The starting design was a 68-residue helical minibinder that lay with its first two helices against the target, a YopX protein domain-containing protein. None of the binders described here was made or assayed, so all structures and binding effects are predictions.

Target sequence: MKTLKFEYGFQGENGIEKKIYTAKDILTIEHINKSMSLIYIRQFTTFKTKAGTELYQDDIIQLSNNEGKTFIGNINWSDRRGCYEVIARYKSKEYNRLWLDQVTAHNAIHLGNIYENLDLLRN

Starting binder: MTDQERFERNLALNERAHERAEAKAKALGLNIIDIIEDMSDAAADLSYADASLEDFERLFDEVIERNQ

Folding the sequences together gives this model.
């Protein structure tokens, strides 16, 4: 059985406070939200980098080609494709949308997420 | 060649073909951003294939042609 889990980001006084909830935990979401404003919910994609870092929707990753050139992209769910994709950029311009699968994830280095590290997408 | 090696090589070929397609679209008065998803869909079938640069270029030319 696949593990369904999500990262919830809540606005705290000193920044974003994060909690990981399983699908089971989500049945109590109103209780969880009682004291703080919810900023985002990001699903675990089931994929991990070669280093073992779990990849979530809206994560920012670095990819590398066979010539050592690096690309920055963000993980997004595509209703059109029915899968997670990486929206890859070079010099801040979108140039490709790649499937997120175990091969792509194995190539990836996790850098952050769009809610905390949006600046990374401008490189 | 492993799938990892093909992915990495094809990522380089895709980028080269994309640069050519952008220049061609610009010369024809098209904005590459408006057709980026069609180009991505065309290239997706080649992600782990033993593809050549010419394979990517042909697919992107077809996308540009149907968007004129």

On binder helix 1, Phe7 rested against target Val103, Thr104 and Asn107, Leu11 against Asn65, Phe71 and Leu98, and Glu15 paired with target Lys69. Helix 2 followed the target strand around Arg97, its Glu37 and Asp41 facing a basic patch formed by target Arg80, Arg81 and Arg97. In the loop beyond, binder Tyr48 hydrogen-bonded to target Asp101. Each variant was compared with the baseline, the best design up to that point.

## Variant 1: S47K

S47K, in helix 2, reduced predicted binding and was not kept. Ser47 had no stable partner, whereas the lysine hydrogen-bonded to the backbone of target Arg97. On helix 1, however, Gln4 traded its contacts with target Val103 for a hydrogen bond to Asn107, and Glu8 lost its own bond to that asparagine. In this setting, the rearrangement may have cost more than the lysine added.

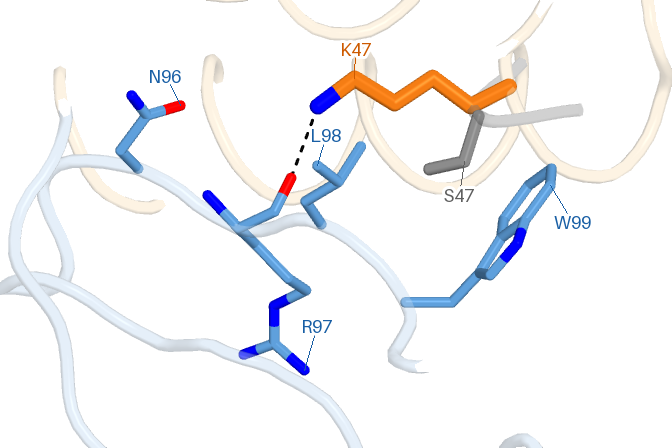
S47K near target Arg97 and Trp99, with the old binder laid onto the new pose; the old side chain is gray, the new one orange and target residues blue. These views use one predicted model apiece and draw its polar contacts as dashes; some don't hold up in repeat predictions, and the text doesn't count them.

## Variant 2: Q4E

Q4E, near the start of helix 1, brought a large predicted loss. Gln4 had leaned on target Val103 and hydrogen-bonded to its backbone, but the variant could not be placed reliably on the target. A negative charge may be unwelcome here, although there were no dependable contacts to support that inference.

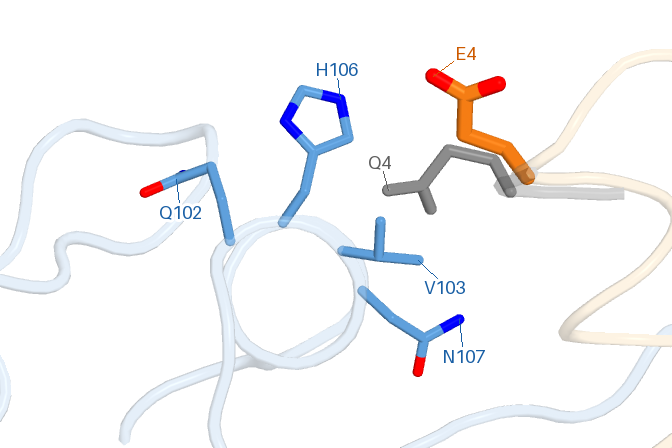
Q4E laid onto the earlier design's pose, beside target Val103, His106 and Asn107.

## Variant 3: E57R

E57R reversed a charge on helix 3 and was predicted to be strongly deleterious. Glu57 had made no lasting contact with the target, and the variant yielded no trustworthy binding mode. The contacts offered no explanation, and the starting design remained the baseline.

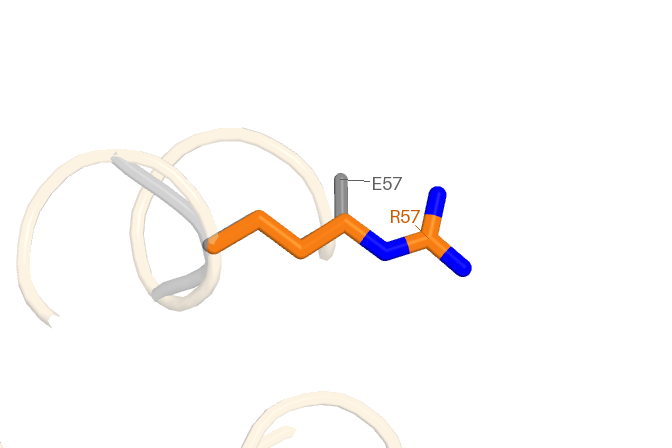
E57R laid onto the earlier design's pose, with no target residue close enough to draw.

## Variant 4: I33Q

With I33Q in helix 2, predicted binding improved, and this variant became the baseline. Ile33 had not engaged the target steadily, while the glutamine hydrogen-bonded to the backbone of target Glu94. Binder Ser40 also switched a side-chain hydrogen bond from target Arg81 to Asn96. An amide can satisfy exposed backbone groups on a strand as a hydrocarbon cannot, which plausibly explains the gain.

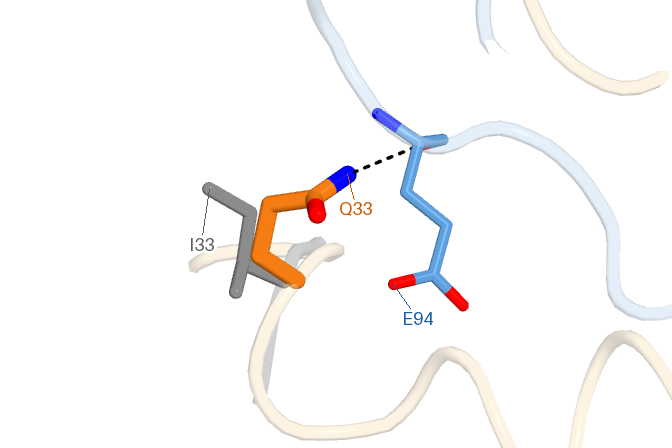
I33Q beside target Glu94.

## Variant 5: A12I

The helix 1 mutation A12I underperformed in silico by a wide margin. Alanine had packed against target Asn65; isoleucine did so too and reached Glu67, while binder Gln4 lost its packing against target Val103. Isoleucine branches close to the backbone, a shape less suited to helices, and may have disturbed how this one sat.

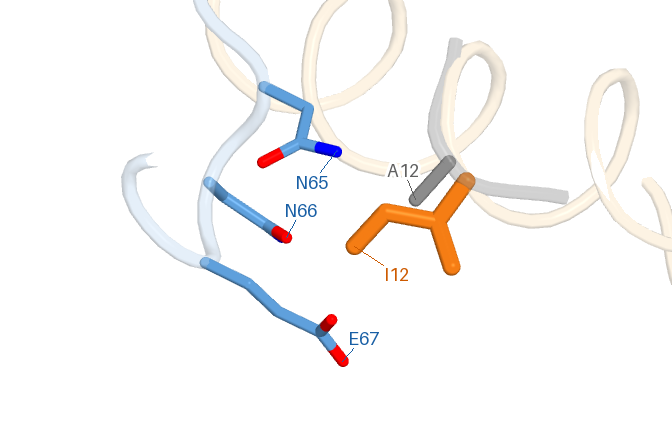
A12I with target Asn65, Asn66 and Glu67.

## Variant 6: H18Y

H18Y, further along helix 1, left predicted binding essentially unchanged and was not adopted. Tyrosine preserved the packing against target Tyr95 but lacked the histidine's hydrogen bond to its backbone. Salt bridges from binder Glu22 to target Lys93 and from binder Asp38 to target Arg80 also disappeared. Ring packing may have mattered more here than these polar links.

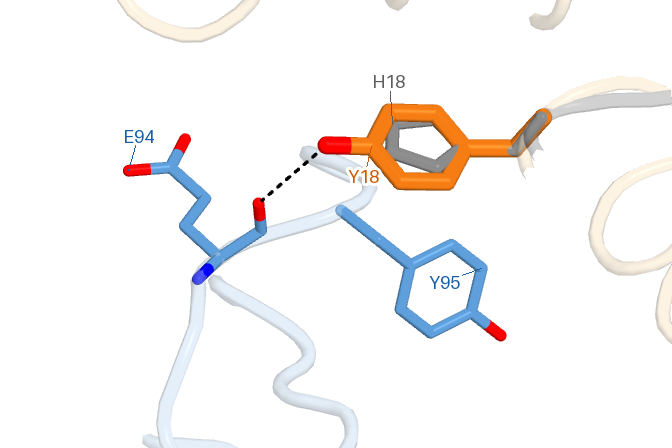
H18Y next to target Glu94 and Tyr95.

## Variant 7: E8R

E8R, a charge reversal in helix 1, was predicted to be neutral, so Glu8 stayed. Both residues packed against target Asn65 and Asn66 and made a backbone-to-backbone hydrogen bond with Asn66. Arginine replaced the bond to target Asn107 with bonds to the backbones of Ser64 and Asn65, while binder Arg16 lost its salt bridge to target Glu67. These exchanges apparently balanced out.

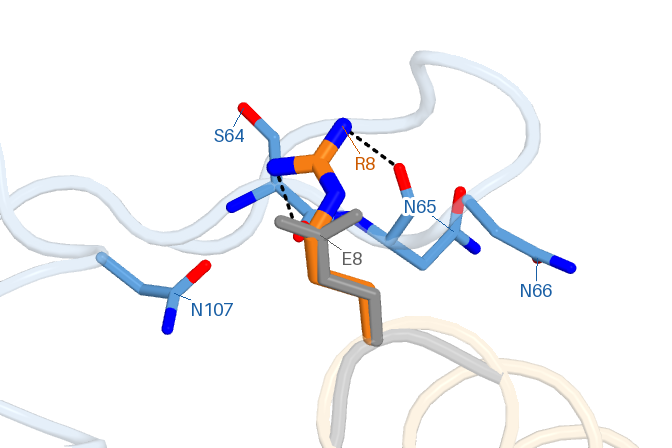
E8R among target Ser64, Asn65, Asn66 and Asn107.

## Variant 8: E37Y

E37Y, in helix 2, gave a predicted loss. In the baseline, Glu37 formed salt bridges with target Arg80 and Arg97. Tyrosine still lay against both and hydrogen-bonded to Arg97, but a neutral ring cannot offset their positive charge. This patch seemed to prefer an acidic partner.

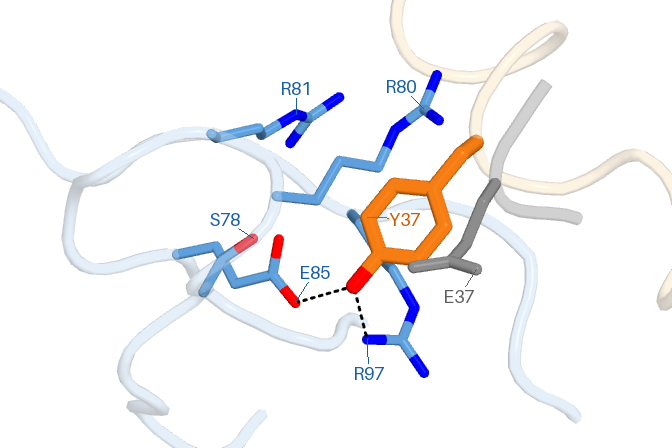
E37Y facing target Arg80, Arg81 and Arg97.

## Variant 9: F7Y

F7Y added a hydroxyl to a helix 1 ring and reduced predicted binding. Phe7 had nestled among target Leu98, Val103, Thr104 and Asn107. Tyrosine gained a hydrogen bond to Thr104 but lost Leu98, and binder Gln4 no longer packed against target Val103. The new bond probably did not repay the poorer nonpolar fit and the cost of stripping water from a hydroxyl.

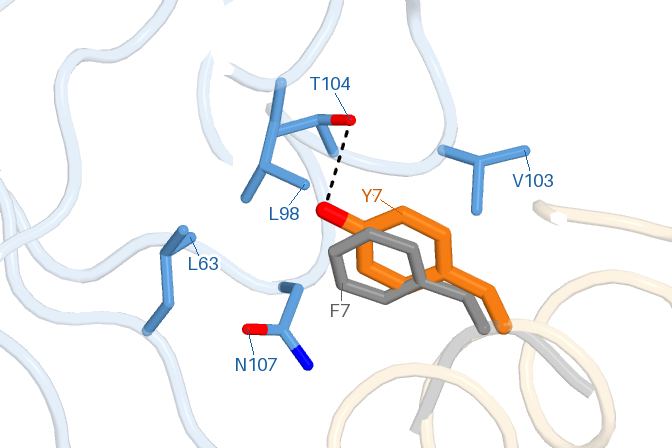
F7Y amid target Leu98, Val103, Thr104 and Asn107.

## Variant 10: A43I

A43I, in helix 2, performed about as well as the baseline in silico and was set aside. Both side chains only grazed target Asn96. Elsewhere, binder Leu11 and Asn14 gained hydrogen bonds to target Tyr95 while His18 lost one. Leu11 also parted from target Leu98, and binder Glu37 lost its salt bridge to target Arg80. The added bulk seemed merely to redistribute contacts.

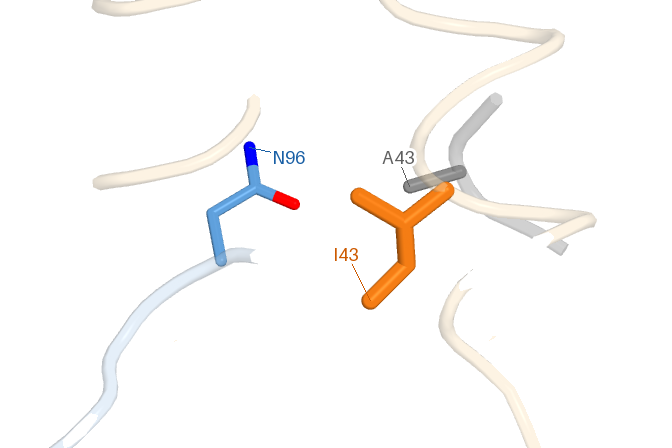
A43I near target Asn96.

## Variant 11: K26E

K26E swapped a positive charge for a negative one late in helix 1, with no appreciable change in predicted binding. Neither residue held a steady contact with the target, consistent with a position outside the interface. Lys26 was retained.

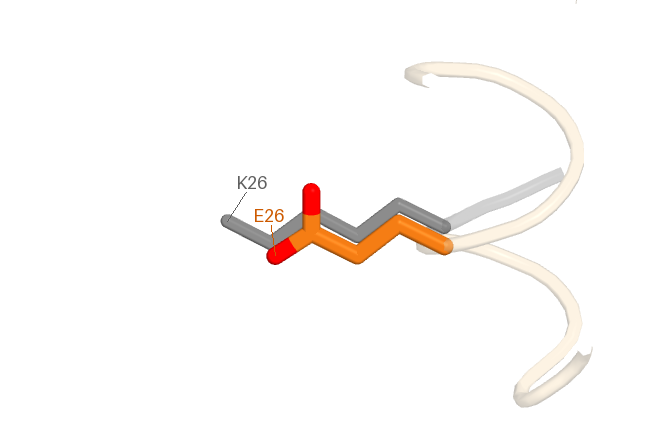
K26E, with no target residue near enough to be shown.

## Variant 12: S40W

S40W, in the middle of helix 2, sharply reduced predicted binding. Ser40 had hydrogen-bonded to target Asn96, to the backbone of Arg97 and, through its own backbone, to Arg81. Tryptophan lay against the two arginines but made none of these bonds. Binder Ile36, Glu37 and Asp38 also lost contacts, although Tyr48 gained a hydrogen bond to target Thr104. The indole was probably too large for this close, polar site.

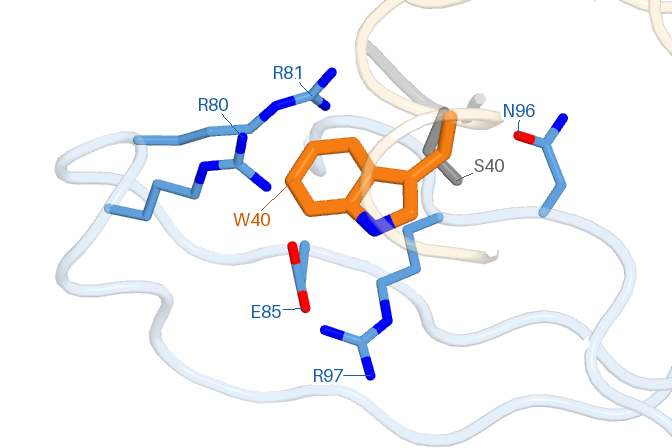
S40W with target Arg81, Asn96 and Arg97.

## Variant 13: Q4H

Q4H, in helix 1, was neutral in the predictions and was not carried forward. Like the baseline glutamine, histidine packed against target Val103 and His106, but it made no hydrogen bond to the Val103 backbone. That bond therefore looked dispensable, and its loss was unlikely to explain the Q4E result.

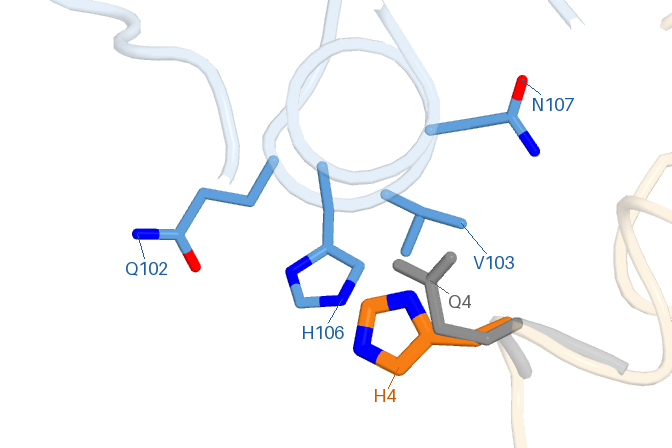
Q4H beside target Val103 and His106.

## Variant 14: A12Y

A12Y put an aromatic ring on helix 1 and produced neither a predicted gain nor a loss, so Ala12 stayed. Tyrosine kept the contact with target Asn65 and added Glu67, which lost its salt bridge to binder Arg16. Isoleucine had touched the same residues and fared far worse, suggesting that branching near the backbone mattered more than size.

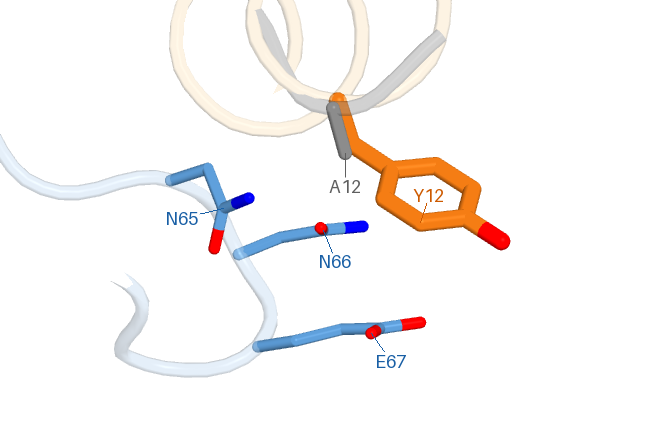
A12Y alongside target Asn65, Asn66 and Glu67.

## Variant 15: N14Q

N14Q lengthened a helix 1 amide, and predicted binding was unchanged. Asn14 had only brushed target Tyr95 and Asn96, whereas glutamine reached far enough to hydrogen-bond to Asn96. Such a bond competes with water and restrains a flexible side chain, which may have cancelled its benefit. The mutation was not kept.

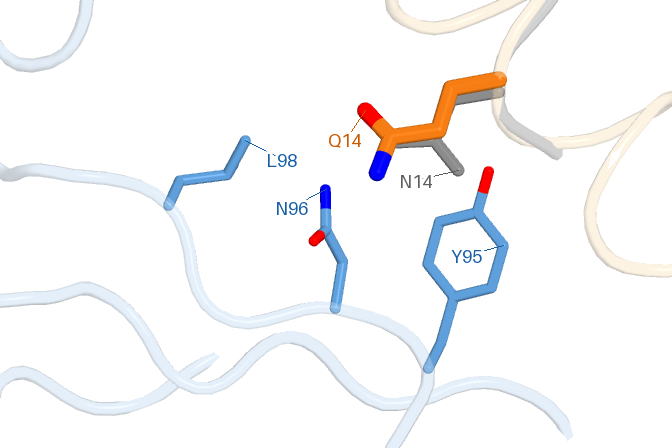
N14Q near target Tyr95, Asn96 and Leu98.

## Variant 16: Q4G

Q4G removed a helix 1 side chain and roughly matched the baseline in silico, without replacing it. The glutamine's hydrogen bond to target Val103 and packing against His106 vanished, leaving a faint touch on Val103, while the backbone of binder Glu15 gained a bond to target Tyr95. Tolerance of glycine strengthened the inference that glutamate had been penalized for its charge.

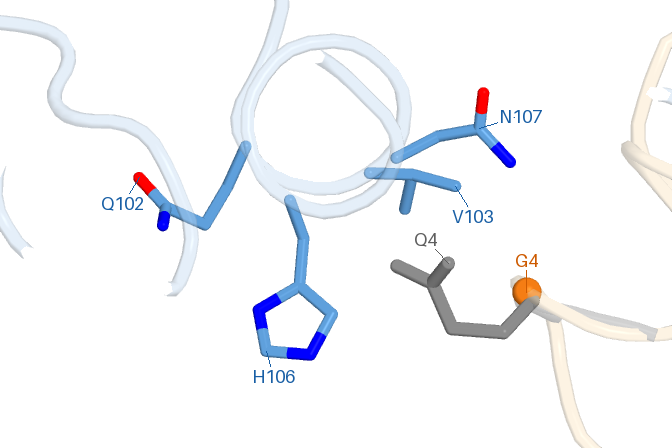
Q4G with target Val103, His106 and Asn107.

## Variant 17: S47K

S47K, this time alongside Gln33 in helix 2, outperformed the baseline in silico and took its place. Where serine had lacked a regular partner, lysine lay along target Leu98 and Trp99, formed a salt bridge with Asp101, and hydrogen-bonded to Thr104 and the Trp99 backbone. Binder Tyr48 gained packing against Trp99, while Leu11 lost contact with Leu98.

The gain plausibly came from using both the lysine's hydrocarbon stem and its charged tip. In the starting design, the same mutation had reached only the backbone of target Arg97. The two backgrounds differed solely by I33Q, although the contacts did not reveal how that distant change mattered. A mutation's predicted effect can thus reverse with its context.

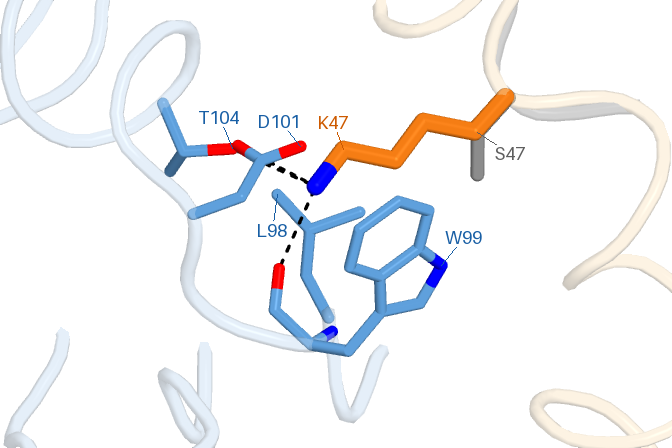
S47K with target Leu98, Trp99, Asp101 and Thr104.

## Variant 18: K47Y

K47Y, at the same helix 2 position, was predicted to be deleterious, and Lys47 was retained. Tyrosine packed against target Leu98 and hydrogen-bonded to Asn96, but gave up the links to Trp99, Asp101 and Thr104. Elsewhere, binder Leu11 regained target Leu98, Tyr48 bonded to target Thr104, and Glu22 lost its salt bridge to target Lys93. The new contacts apparently could not replace the lysine's network.

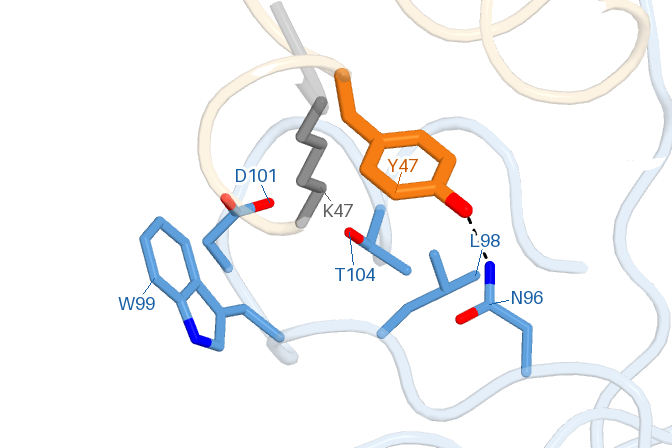
K47Y among target Asn96, Leu98, Trp99, Asp101 and Thr104.

## The resulting design

The best design overall carried I33Q/S47K. It showed a large predicted gain over the start, and its interface was modelled with confidence.

Final binder: MTDQERFERNLALNERAHERAEAKAKALGLNIQDIIEDMSDAAADLKYADASLEDFERLFDEVIERNQ

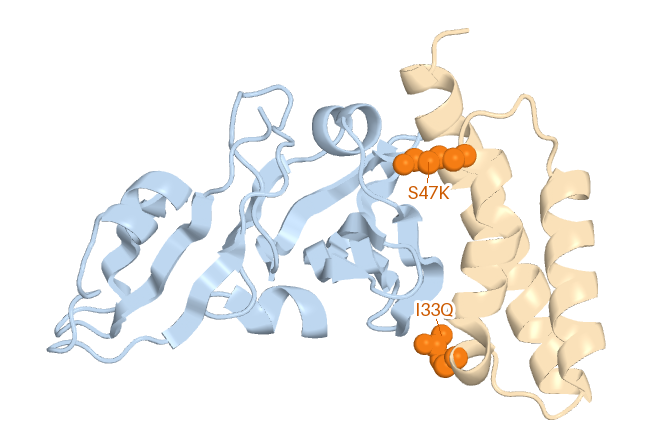
The whole final complex, with the target pale blue, the binder pale orange and the side chains changed by I33Q/S47K as orange spheres.

## What the predictions favored

On binder helix 1, the predictions favored a nonpolar ring at position 7, where phenylalanine met target Leu98 and Val103. Leu11 and Glu15 flanked target Phe71 in the final model, although neither was varied. Positions 8, 14 and 18 accepted the alternatives tried without benefit.

On helix 2, they favored an amide at 33 for the backbone of target Glu94, an acid at 37 for Arg80 and Arg97, and a small hydrogen-bonding residue at 40 for Asn96 and Arg97. With Gln33 present, lysine at 47 suited the target surface around Trp99, Asp101 and Thr104. Binder Asp38, Asp41 and Tyr48 extended this polar network, but their individual contributions were not probed.

The changes to avoid, judging by these models, were glutamate at binder position 4, isoleucine at 12, tryptophan at 40, tyrosine at 7, 37 or 47, and, for unexplained reasons, arginine at 57. Extra bulk or an extra hydrogen bond did not guarantee a predicted gain. The gains came where a previously idle position acquired a side chain that matched the nearby target chemistry and left the rest of the interface largely intact.